Shaping an antibody interface against Corynebacterium Fic

A glutamate flanked by two arginines, each a helical turn away, was the most distinctive residue of this site on the cell filamentation protein Fic from Corynebacterium. The binder was an antibody Fv. Every structure and binding outcome here was computed, and none was measured.

Target sequence: MTPEQLLLVAREFCAQHKVTVTNFGALVAAASLSTAKMEGIAIHGNRVQAARAMRDLLVAYPALNAHNDAFATVCARVYMEIEDRLSLR

Starting design: VH: QVQLQQSGDDLVKPGASVKLSCKASGYTSILDNMDWIKQRPGQGLEWIGRIALLFLWLYYNEIFKGKATLTVDISSSTAYIQLSSLSSEDSAVYFCARYDIELYALDYWGQGTSVTVSS VL: DIQMTQSPASLSASVGETVTITCRTSGDISDFLAWYQQKQGKSPQLLVYNANSLADGVPSRFSGSGSVTQYTLKISSLQPEDFGNYYCQHNLNTPSTFGGGTKVEIK

Co-folded model of the target and the binder:
């Protein structure tokens, strides 16, 4: 998942839940984790483990002023859909 | 509350095409997806495909590629399925259902549209 | 593709009995498993999501359990309104697939 894709998710979630992004660094960190060469998370796990790691990061390091648990769940699912798309080859 | 209203039942001839609609109303979000499911008389549920609304990505069950075409009109909150080259095997009820991205499940279903292919 | 094997295909039980429906998967679906109830002539309704989470408004006599490749729907104290068809579905990846269904009939 690219930072641009994650920003799209954040924009739509914030519009829907009437919240704002207060920490763009958290978004960049989550996107980087999803594609990162952090071998203990992105390389060694399957996409479900990577998605859950992204969710856990966004819970621990909130990007929004509210609803971060729900946002983290949504981001993890969108990550899995992106990865599902890539695996259709 | 989300409601999915599907188009009326159709009686069609073999070889024709039909386009079914599914209009979402109430609280809707482009973060959620729309799925289509087929059920032949007395049979189980068969997943046709999914539109992921955020990126407008299409996912098809391989057996429905070439048979089904999924589209969406975001401005009217309406999803469509077009079924081509109809045969008796296509006679079924077709459901639309919202794939809730937080639940990972189909939490709202349309009432179903019955398509009958007769000779 | 992940195959869903649902058993039994049908069962008959008396009111007040406990019944169990099993869904086996051809691969690990990481609890991305849902259960649906479909009454004759109606649309399916969500009962359970994430393998063990009860959907809003679903009676507590329904419960889901299992993990990895084996999942179970349990109906405790079966009621007359519980007859119908039950389906499992995985949502790990595409294609999503349904189990073959279980018809529950009340004696």
């Amino acid at each position: 998942m690219t930072p641009e894709q994650l920003l799209l998710v954040a924009r739509e979630f914030c519009a829907q839940h009437k919240v704002t992004v207060t920490n763009f660094g958290a978004l960049v960190a989550a996107a980087s984790l999803s594609t990162a060469k952090m071998e203990g998370i992105a390389i060694h796990g399957n996409r479900v483990q990577a998605a859950r790691a992204m969710r856990d990061l966004l819970v621990a390091y909130p990007a929004l002023n509210a609803h971060n648990d729900a946002f983290a769940t949504v981001c993890a699912r969108v990550y899995m859909e992106i990865e599902d798309r890539l695996s259709l080859r | 509350q989300v409601q999915l209203q599907q188009s009326g039942d159709d009686l069609v001839k073999p070889g024709a095409s039909v386009k079914l609609s599914c209009k979402a109303s109430g609280y809707t979000s482009i973060l959620d997806n729309m799925d289509w499911i087929k059920q032949r008389p007395g049979q189980g549920l068969e997943w046709i495909g999914r539109i992921a609304l955020l990126f407008l990505w299409l996912y098809y069950n391989e057996i429905f590629k070439g048979k089904a075409t999924l589209t969406v009109d975001i401005s009217s909150s309406t999803a469509y399925i077009q079924l081509s080259s109809l045969s008796s095997e296509d006679s079924a009820v077709y459901f639309c259902a919202r794939y809730d991205i937080e639940l990972y499940a189909l939490d709202y279903w349309g009432q179903g549209t019955s398509v009958t292919v007769s000779s | 593709d992940i195959q869903m094997t649902q058993s039994p295909a049908s069962l008959s039980a008396s009111v007040g009995e406990t019944v169990t429906i099993t869904c086996r998967t051809s691969g690990d679906i990481s609890d991305f498993l849902a259960w649906y109830q479909q009454k004759q002539g109606k649309s399916p309704q969500l009962l359970v999501y994430n393998a063990n989470s009860l959907a809003d408004g679903v009676p507590s006599r329904f419960s889901g359990s299992g993990s990895v490749t084996q999942y179970t729907l349990k109906i405790s104290s079966l009621q007359p309104e519980d007859f119908g068809n039950y389906y499992c579905q995985h949502n790990l990846n595409t294609p999503s697939t349904f189990g073959g269904g279980t018809k529950v009939e009340i004696k």

Binder residues carry H: for the heavy chain or L: for the light chain, and target residues have no prefix. Numbering is sequential along each chain. Each step made one replacement in the running best and was compared with it.

Step 1 was H:Y99W in CDR-H3, where the tyrosine had hydrogen-bonded to Arg77 and rested against it. The predicted effect on binding was favorable, and the replacement was kept. The tryptophan only grazed Glu81, but H:Ile101 reached Val78, L:Asn50 bonded to Arg77, and H:Arg50 no longer sat near that like charge. This rearrangement probably outweighed the loss of the tyrosine's contacts and of light-chain backbone bonds to Arg52 and Arg77.

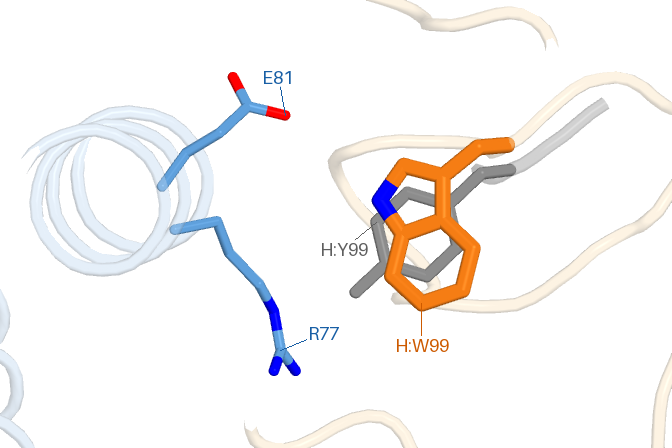
H:Y99W, with the old side chain in gray, the new one in orange, and target residues Arg77 and Glu81 in blue. The close-ups each come from a single predicted structure, whose polar contacts are dashed; the text follows the consensus of the predictions, so the two can differ.

Step 2, H:Y59H in CDR-H2, changed a tyrosine that bonded to the Glu81 backbone and lay against Asp84, Arg85 and Leu88. With histidine present, the binder's hold was predicted to stay about the same, so tyrosine remained. The smaller ring touched only Arg85. The contacts did not explain why the losses cost so little.

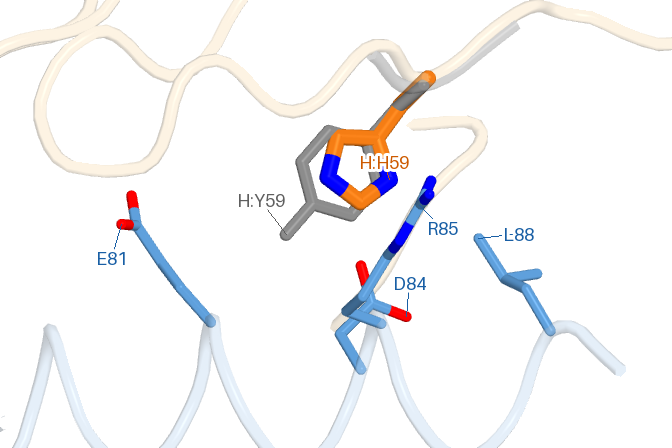
H:Y59H beside Glu81, Asp84, Arg85 and Leu88.

Step 3 was H:Y104R in CDR-H3, where the tyrosine leaned on Arg77 and bonded to its backbone. The binder ended up with about the same predicted affinity, and the replacement was dropped. The arginine formed a salt bridge with Glu81 but came close to Arg47 and Arg77, and L:Asn50 lost its bond to Arg77. Attraction and repulsion plausibly cancelled.

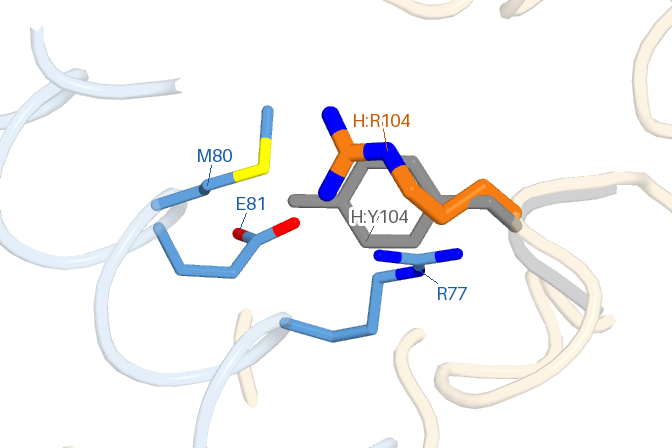
H:Y104R with Arg77, Met80 and Glu81.

In step 4, H:E102D shortened a CDR-H3 glutamate that touched Val74 and made a backbone hydrogen bond to Arg77. Afterward, the binder was predicted to hold on far more loosely than the running best, so glutamate stayed. Aspartate kept the backbone bond, but both it and H:Ile101 lost Val74, and contacts with Gln16 and Val48 slipped elsewhere. Since the charge was unchanged, the extra methylene probably helped seat the loop.

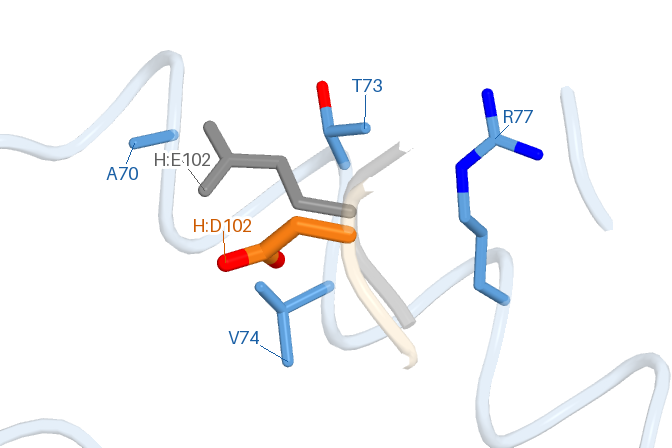
H:E102D near Ala70, Thr73, Val74 and Arg77.

Step 5, H:L31A, trimmed a CDR-H1 leucine nestled against Val9, Glu12 and Phe13. Frankly, the mutant looked like a large step backward in the prediction, and it was discarded. The complex could not be modelled reliably, leaving its contacts unknown. The leucine may have been a hydrophobic anchor on the target's N-terminal helix, a role that a methyl group could not fill.

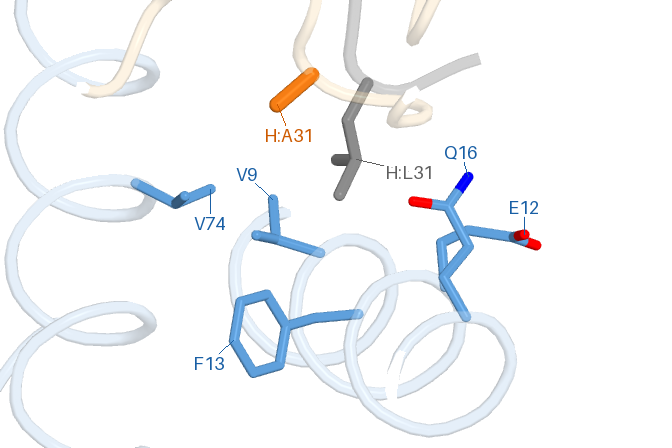
H:L31A with Val9, Glu12, Phe13, Gln16 and Val74.

Step 6 was L:L92M in CDR-L3, where the leucine bonded through its backbone to Arg47. It had essentially no effect on computed binding and was set aside. Methionine kept that bond and reached Val48, while L:Phe32 lost Val48 and H:Tyr27 lost its bond to the Gln16 backbone. The flexible side chain seemed merely to trade contacts with a neighbor.

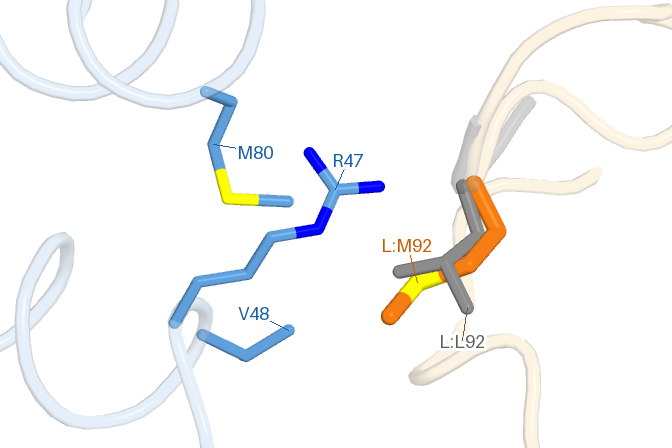
L:L92M beside Arg47, Val48 and Met80.

Step 7, L:T94L in CDR-L3, replaced a threonine that touched Asp84 and bonded to it through both backbone and side chain. With leucine there, the modelled grip held about steady, and threonine remained. Leucine lay against Asp84 and Leu88 without those bonds, and H:Leu58 lost its backbone bond to Arg85. Added nonpolar contact may have roughly repaid the polar losses.

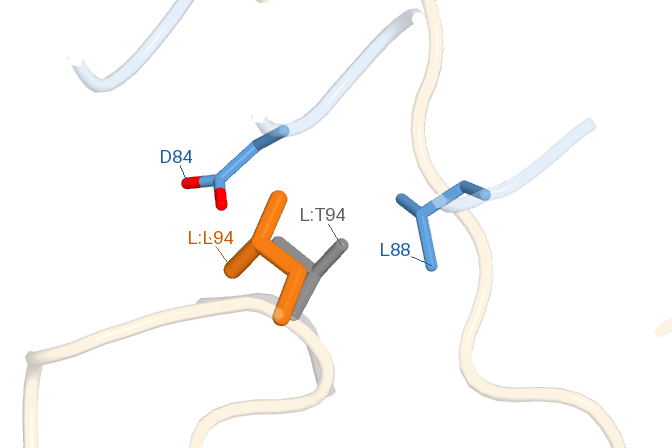
L:T94L with Asp84 and Leu88.

Step 8 was L:N93H in the same loop, where the asparagine only brushed Arg47 and Asp84. The binder was predicted to bind about as well as before, and the running best stood. Histidine settled against Arg47, but that contact was perhaps too peripheral to matter.

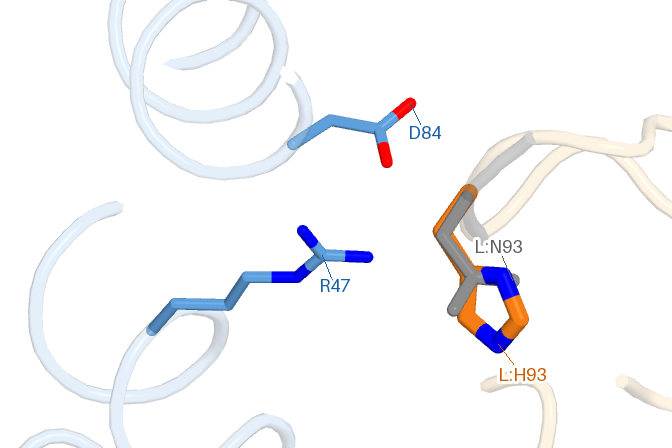
L:N93H near Arg47 and Asp84.

In step 9, L:F32W enlarged a CDR-L1 ring that rested on Val48 and Met80. After this replacement, the binder was expected to hold on about as tightly as the running best, which stayed unchanged. Tryptophan kept Met80, but both it and L:Ser30 lost Val48. Extra ring area apparently brought no benefit on this hydrophobic patch.

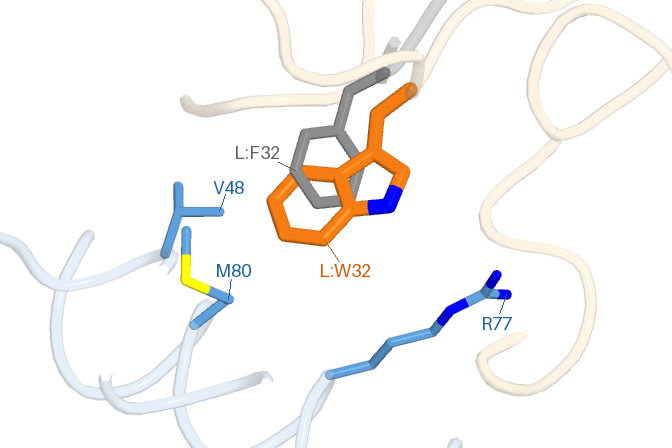
L:F32W with Val48, Arg77 and Met80.

Step 10 was H:A52L in CDR-H2, where the alanine scarcely reached Glu81. This mutant looked like an improvement in predicted binding and was carried forward. Leucine pressed against Glu81, which also gained a salt bridge from H:Arg50 and a hydrogen bond from H:Tyr104. Filling the gap probably helped organize polar partners around the glutamate, outweighing contacts lost at Gln16, Asp84 and Leu88.

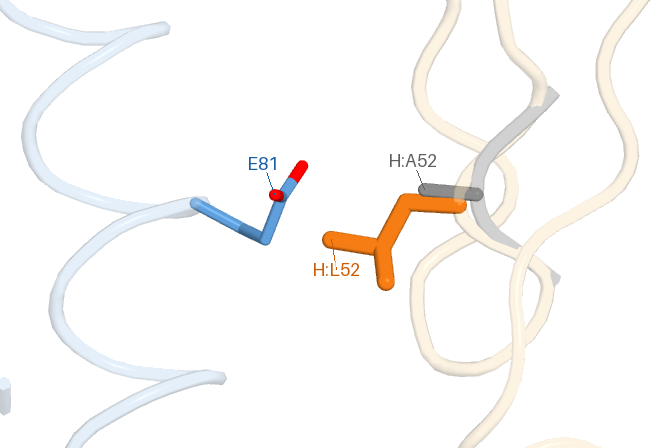
H:A52L beside Glu81.

Step 11, H:S29K, replaced a CDR-H1 serine that hydrogen-bonded to Gln16. The computed effect on binding was unfavorable, and serine was retained. Lysine lay against Gln16 without the bond, and H:Leu31 lost Val9, although H:Leu54 and H:Phe55 gained contacts. A short hydroxyl side chain probably suited the glutamine's amide better than a long, charged one.

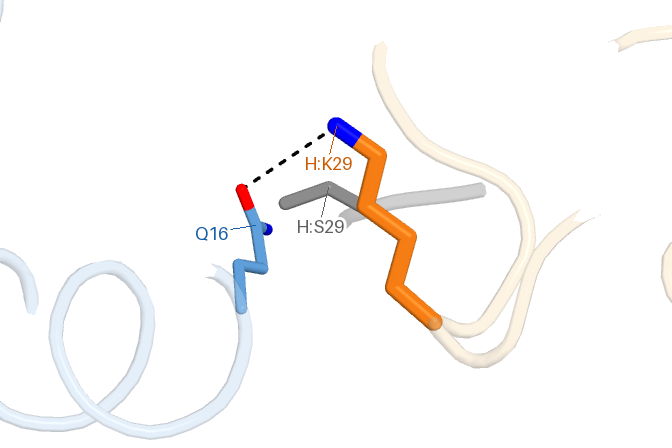
H:S29K near Gln16, with the old binder laid onto the new pose.

Step 12 was H:W57S in CDR-H2, where the indole lay across Ile82 and Arg85. With serine in place, the hold was predicted to loosen, so tryptophan stayed. Serine found no stable contact, and neighboring H:Leu58 and H:Tyr59 both let go of Arg85. The broad ring likely covered the isoleucine and the arginine's aliphatic stem while steadying the adjacent backbone.

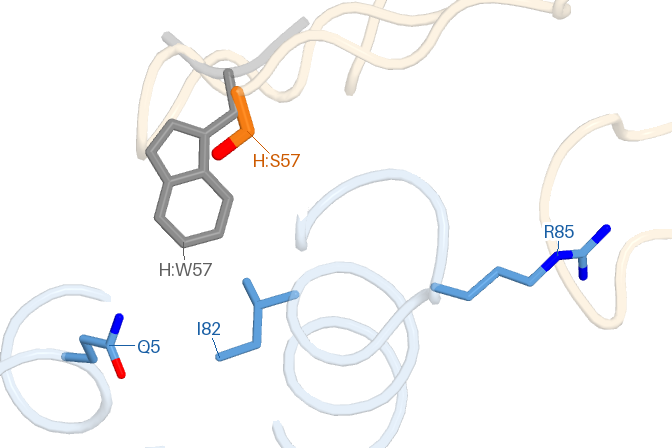
H:W57S with Gln5, Ile82 and Arg85.

Step 13, H:W99R, returned to the CDR-H3 tryptophan that only grazed Glu81. The binder ended up binding better in the prediction and became the running best. Arginine formed a salt bridge with Glu81, while H:Tyr104 closed against that glutamate and H:Phe55 reached Val78. Charge pairing was the likely reason. Unlike the arginine in H:Y104R, this one reached the carboxylate without crowding the target's arginines.

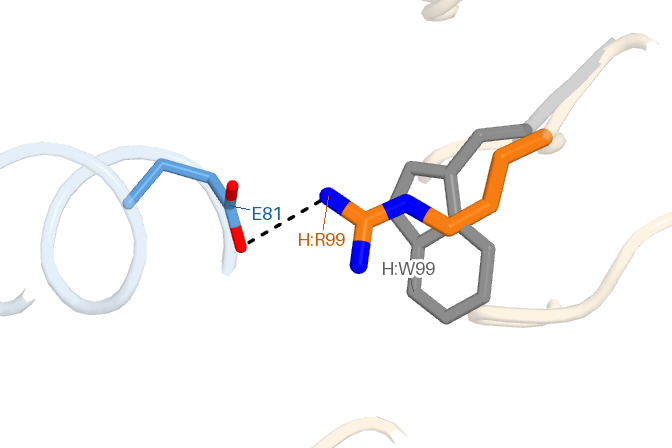
H:W99R beside Glu81.

Step 14 was L:F32Y, at the CDR-L1 phenylalanine resting on Val48 and Met80. Afterward, the binder was predicted to hold on more tightly than the running best, and tyrosine was adopted. It kept both contacts. Elsewhere H:Asn33 bonded to Glu81, and H:Glu102 exchanged Val74 for Ala70 and made a backbone bond to Arg77. The added hydroxyl had no evident target partner, so the benefit may have come indirectly from these shifts.

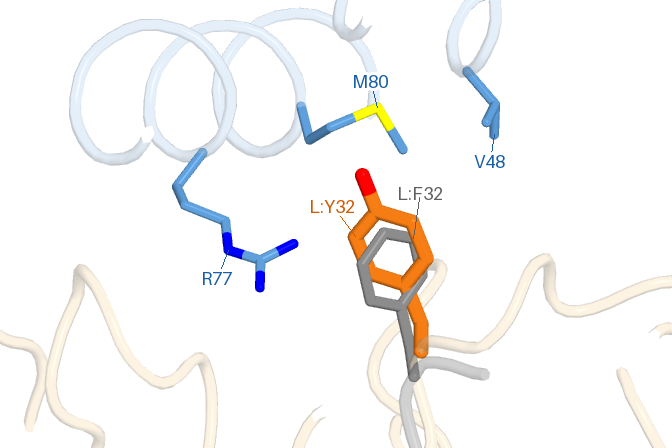
L:F32Y with Val48, Arg77 and Met80.

In step 15, H:W57F put a smaller aromatic ring where the CDR-H2 tryptophan covered Ile82 and Arg85. In predicted binding this mutant looked like a setback, and it was rejected. Phenylalanine kept Arg85 but missed Ile82, and the backbone bonds from H:Leu58 to Arg85 and from H:Glu102 to Arg77 disappeared. Together with the serine result, this suggested that the position needed the full span of an indole.

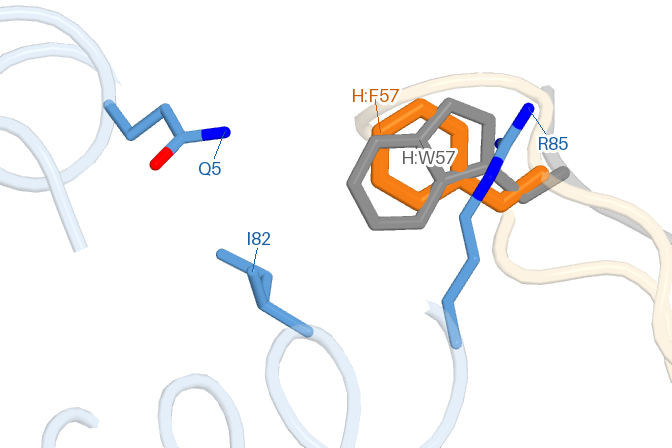
H:W57F near Gln5, Ile82 and Arg85.

Step 16 was H:L58F, at the CDR-H2 leucine whose backbone bonded to Arg85. It had no appreciable effect on predicted binding, and leucine remained. Phenylalanine made the same bond and no other contact changed, probably because this position met the target through its main chain alone.

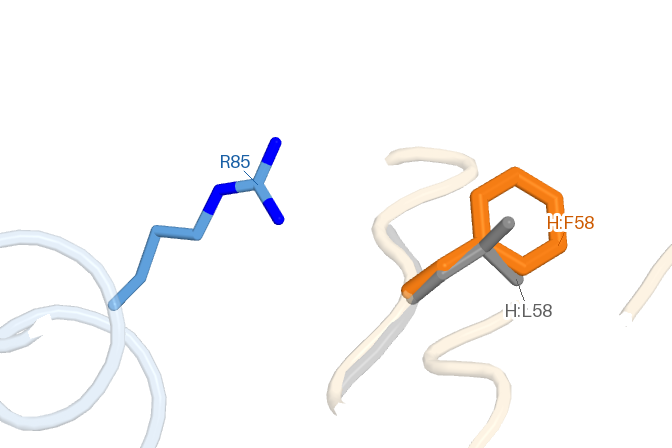
H:L58F beside Arg85.

Step 17, L:L92Y, changed the CDR-L3 leucine, which by then only skimmed Val48 and Met80. With tyrosine present, the modelled hold loosened, and the replacement was dropped. Tyrosine lay against Arg47 and Val48 and made a backbone bond to Arg47. However, H:Asn33 lost its bond to Glu81, H:Tyr59 lost Asp84, and H:Tyr104 switched its bond from the Arg77 backbone to Glu81. The rigid ring may have displaced the heavy chain in a way that flexible methionine had not.

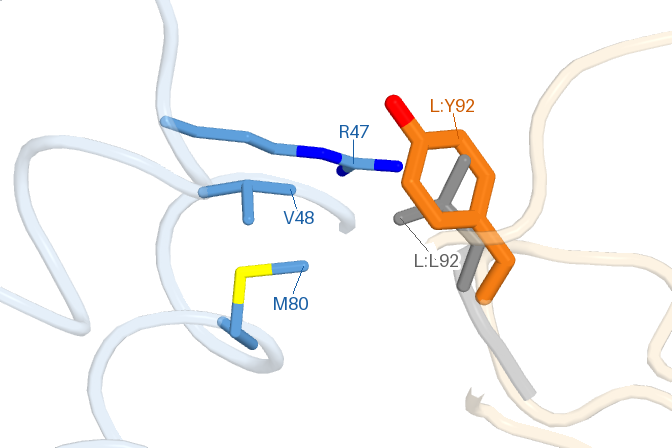
L:L92Y with Arg47, Val48 and Met80.

Step 18 was H:I101V in CDR-H3, where the isoleucine touched Val74, Arg77 and Val78. The binder ended up with much the same computed affinity, so isoleucine stayed. Valine kept only Val74, which hinted that this was the contact that mattered most at the position.

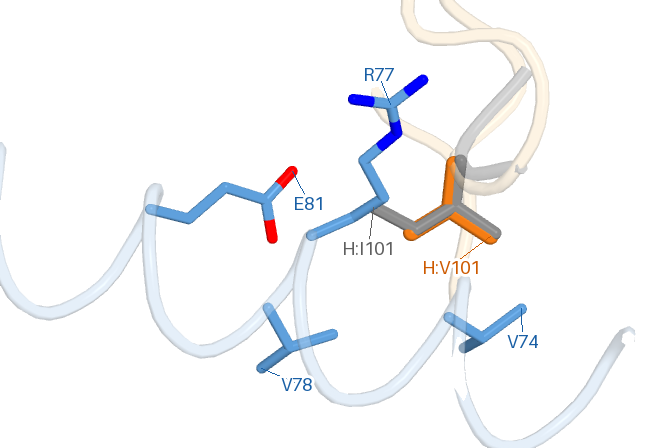
H:I101V near Val74, Arg77, Val78 and Glu81.

The overall best was the design from step 14, carrying H:A52L, H:Y99R (by way of tryptophan) and L:F32Y. It was predicted to bind far better than the starting design, and its interface was modelled with confidence.

Final design: VH: QVQLQQSGDDLVKPGASVKLSCKASGYTSILDNMDWIKQRPGQGLEWIGRILLLFLWLYYNEIFKGKATLTVDISSSTAYIQLSSLSSEDSAVYFCARRDIELYALDYWGQGTSVTVSS VL: DIQMTQSPASLSASVGETVTITCRTSGDISDYLAWYQQKQGKSPQLLVYNANSLADGVPSRFSGSGSVTQYTLKISSLQPEDFGNYYCQHNLNTPSTFGGGTKVEIK

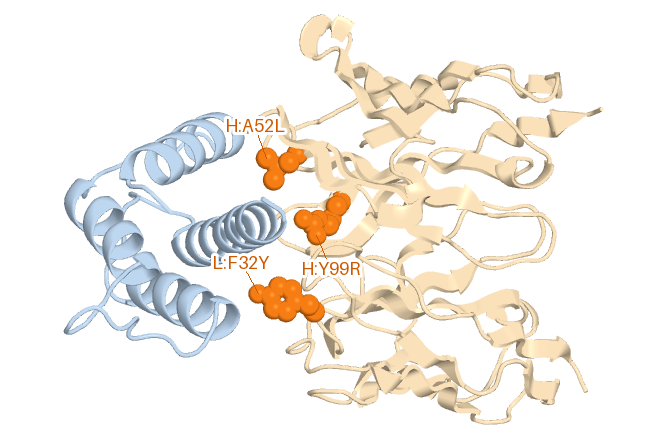
The whole final complex, with the target in pale blue, the binder in pale orange, and side chains that differ from the start as orange spheres.

Taken together, the predictions favored a binder that surrounded Glu81, with a positive charge from H:Arg99, aliphatic bulk from H:Leu52 and a hydrogen bond from H:Asn33. Around that center they favored a sizable hydrophobic side chain at H:Leu31 against Val9 and Phe13, a small hydrogen-bonding one at H:Ser29 for Gln16, and an indole at H:Trp57 across Ile82 and Arg85. They also preferred the full length of H:Glu102, and L:Tyr32 over the other rings tried on Val48 and Met80.

The predictions weighed most heavily against shortening H:Leu31 or H:Glu102. They also disfavored shrinking H:Trp57, putting lysine in place of H:Ser29 and putting tyrosine in place of L:Leu92. A positive charge brought no predicted gain when it also approached Arg47 and Arg77, and neither did extra contacts at the rim. What the modelled target rewarded was a closer fit of shape and charge around its glutamate, with the hydrophobic anchors left intact.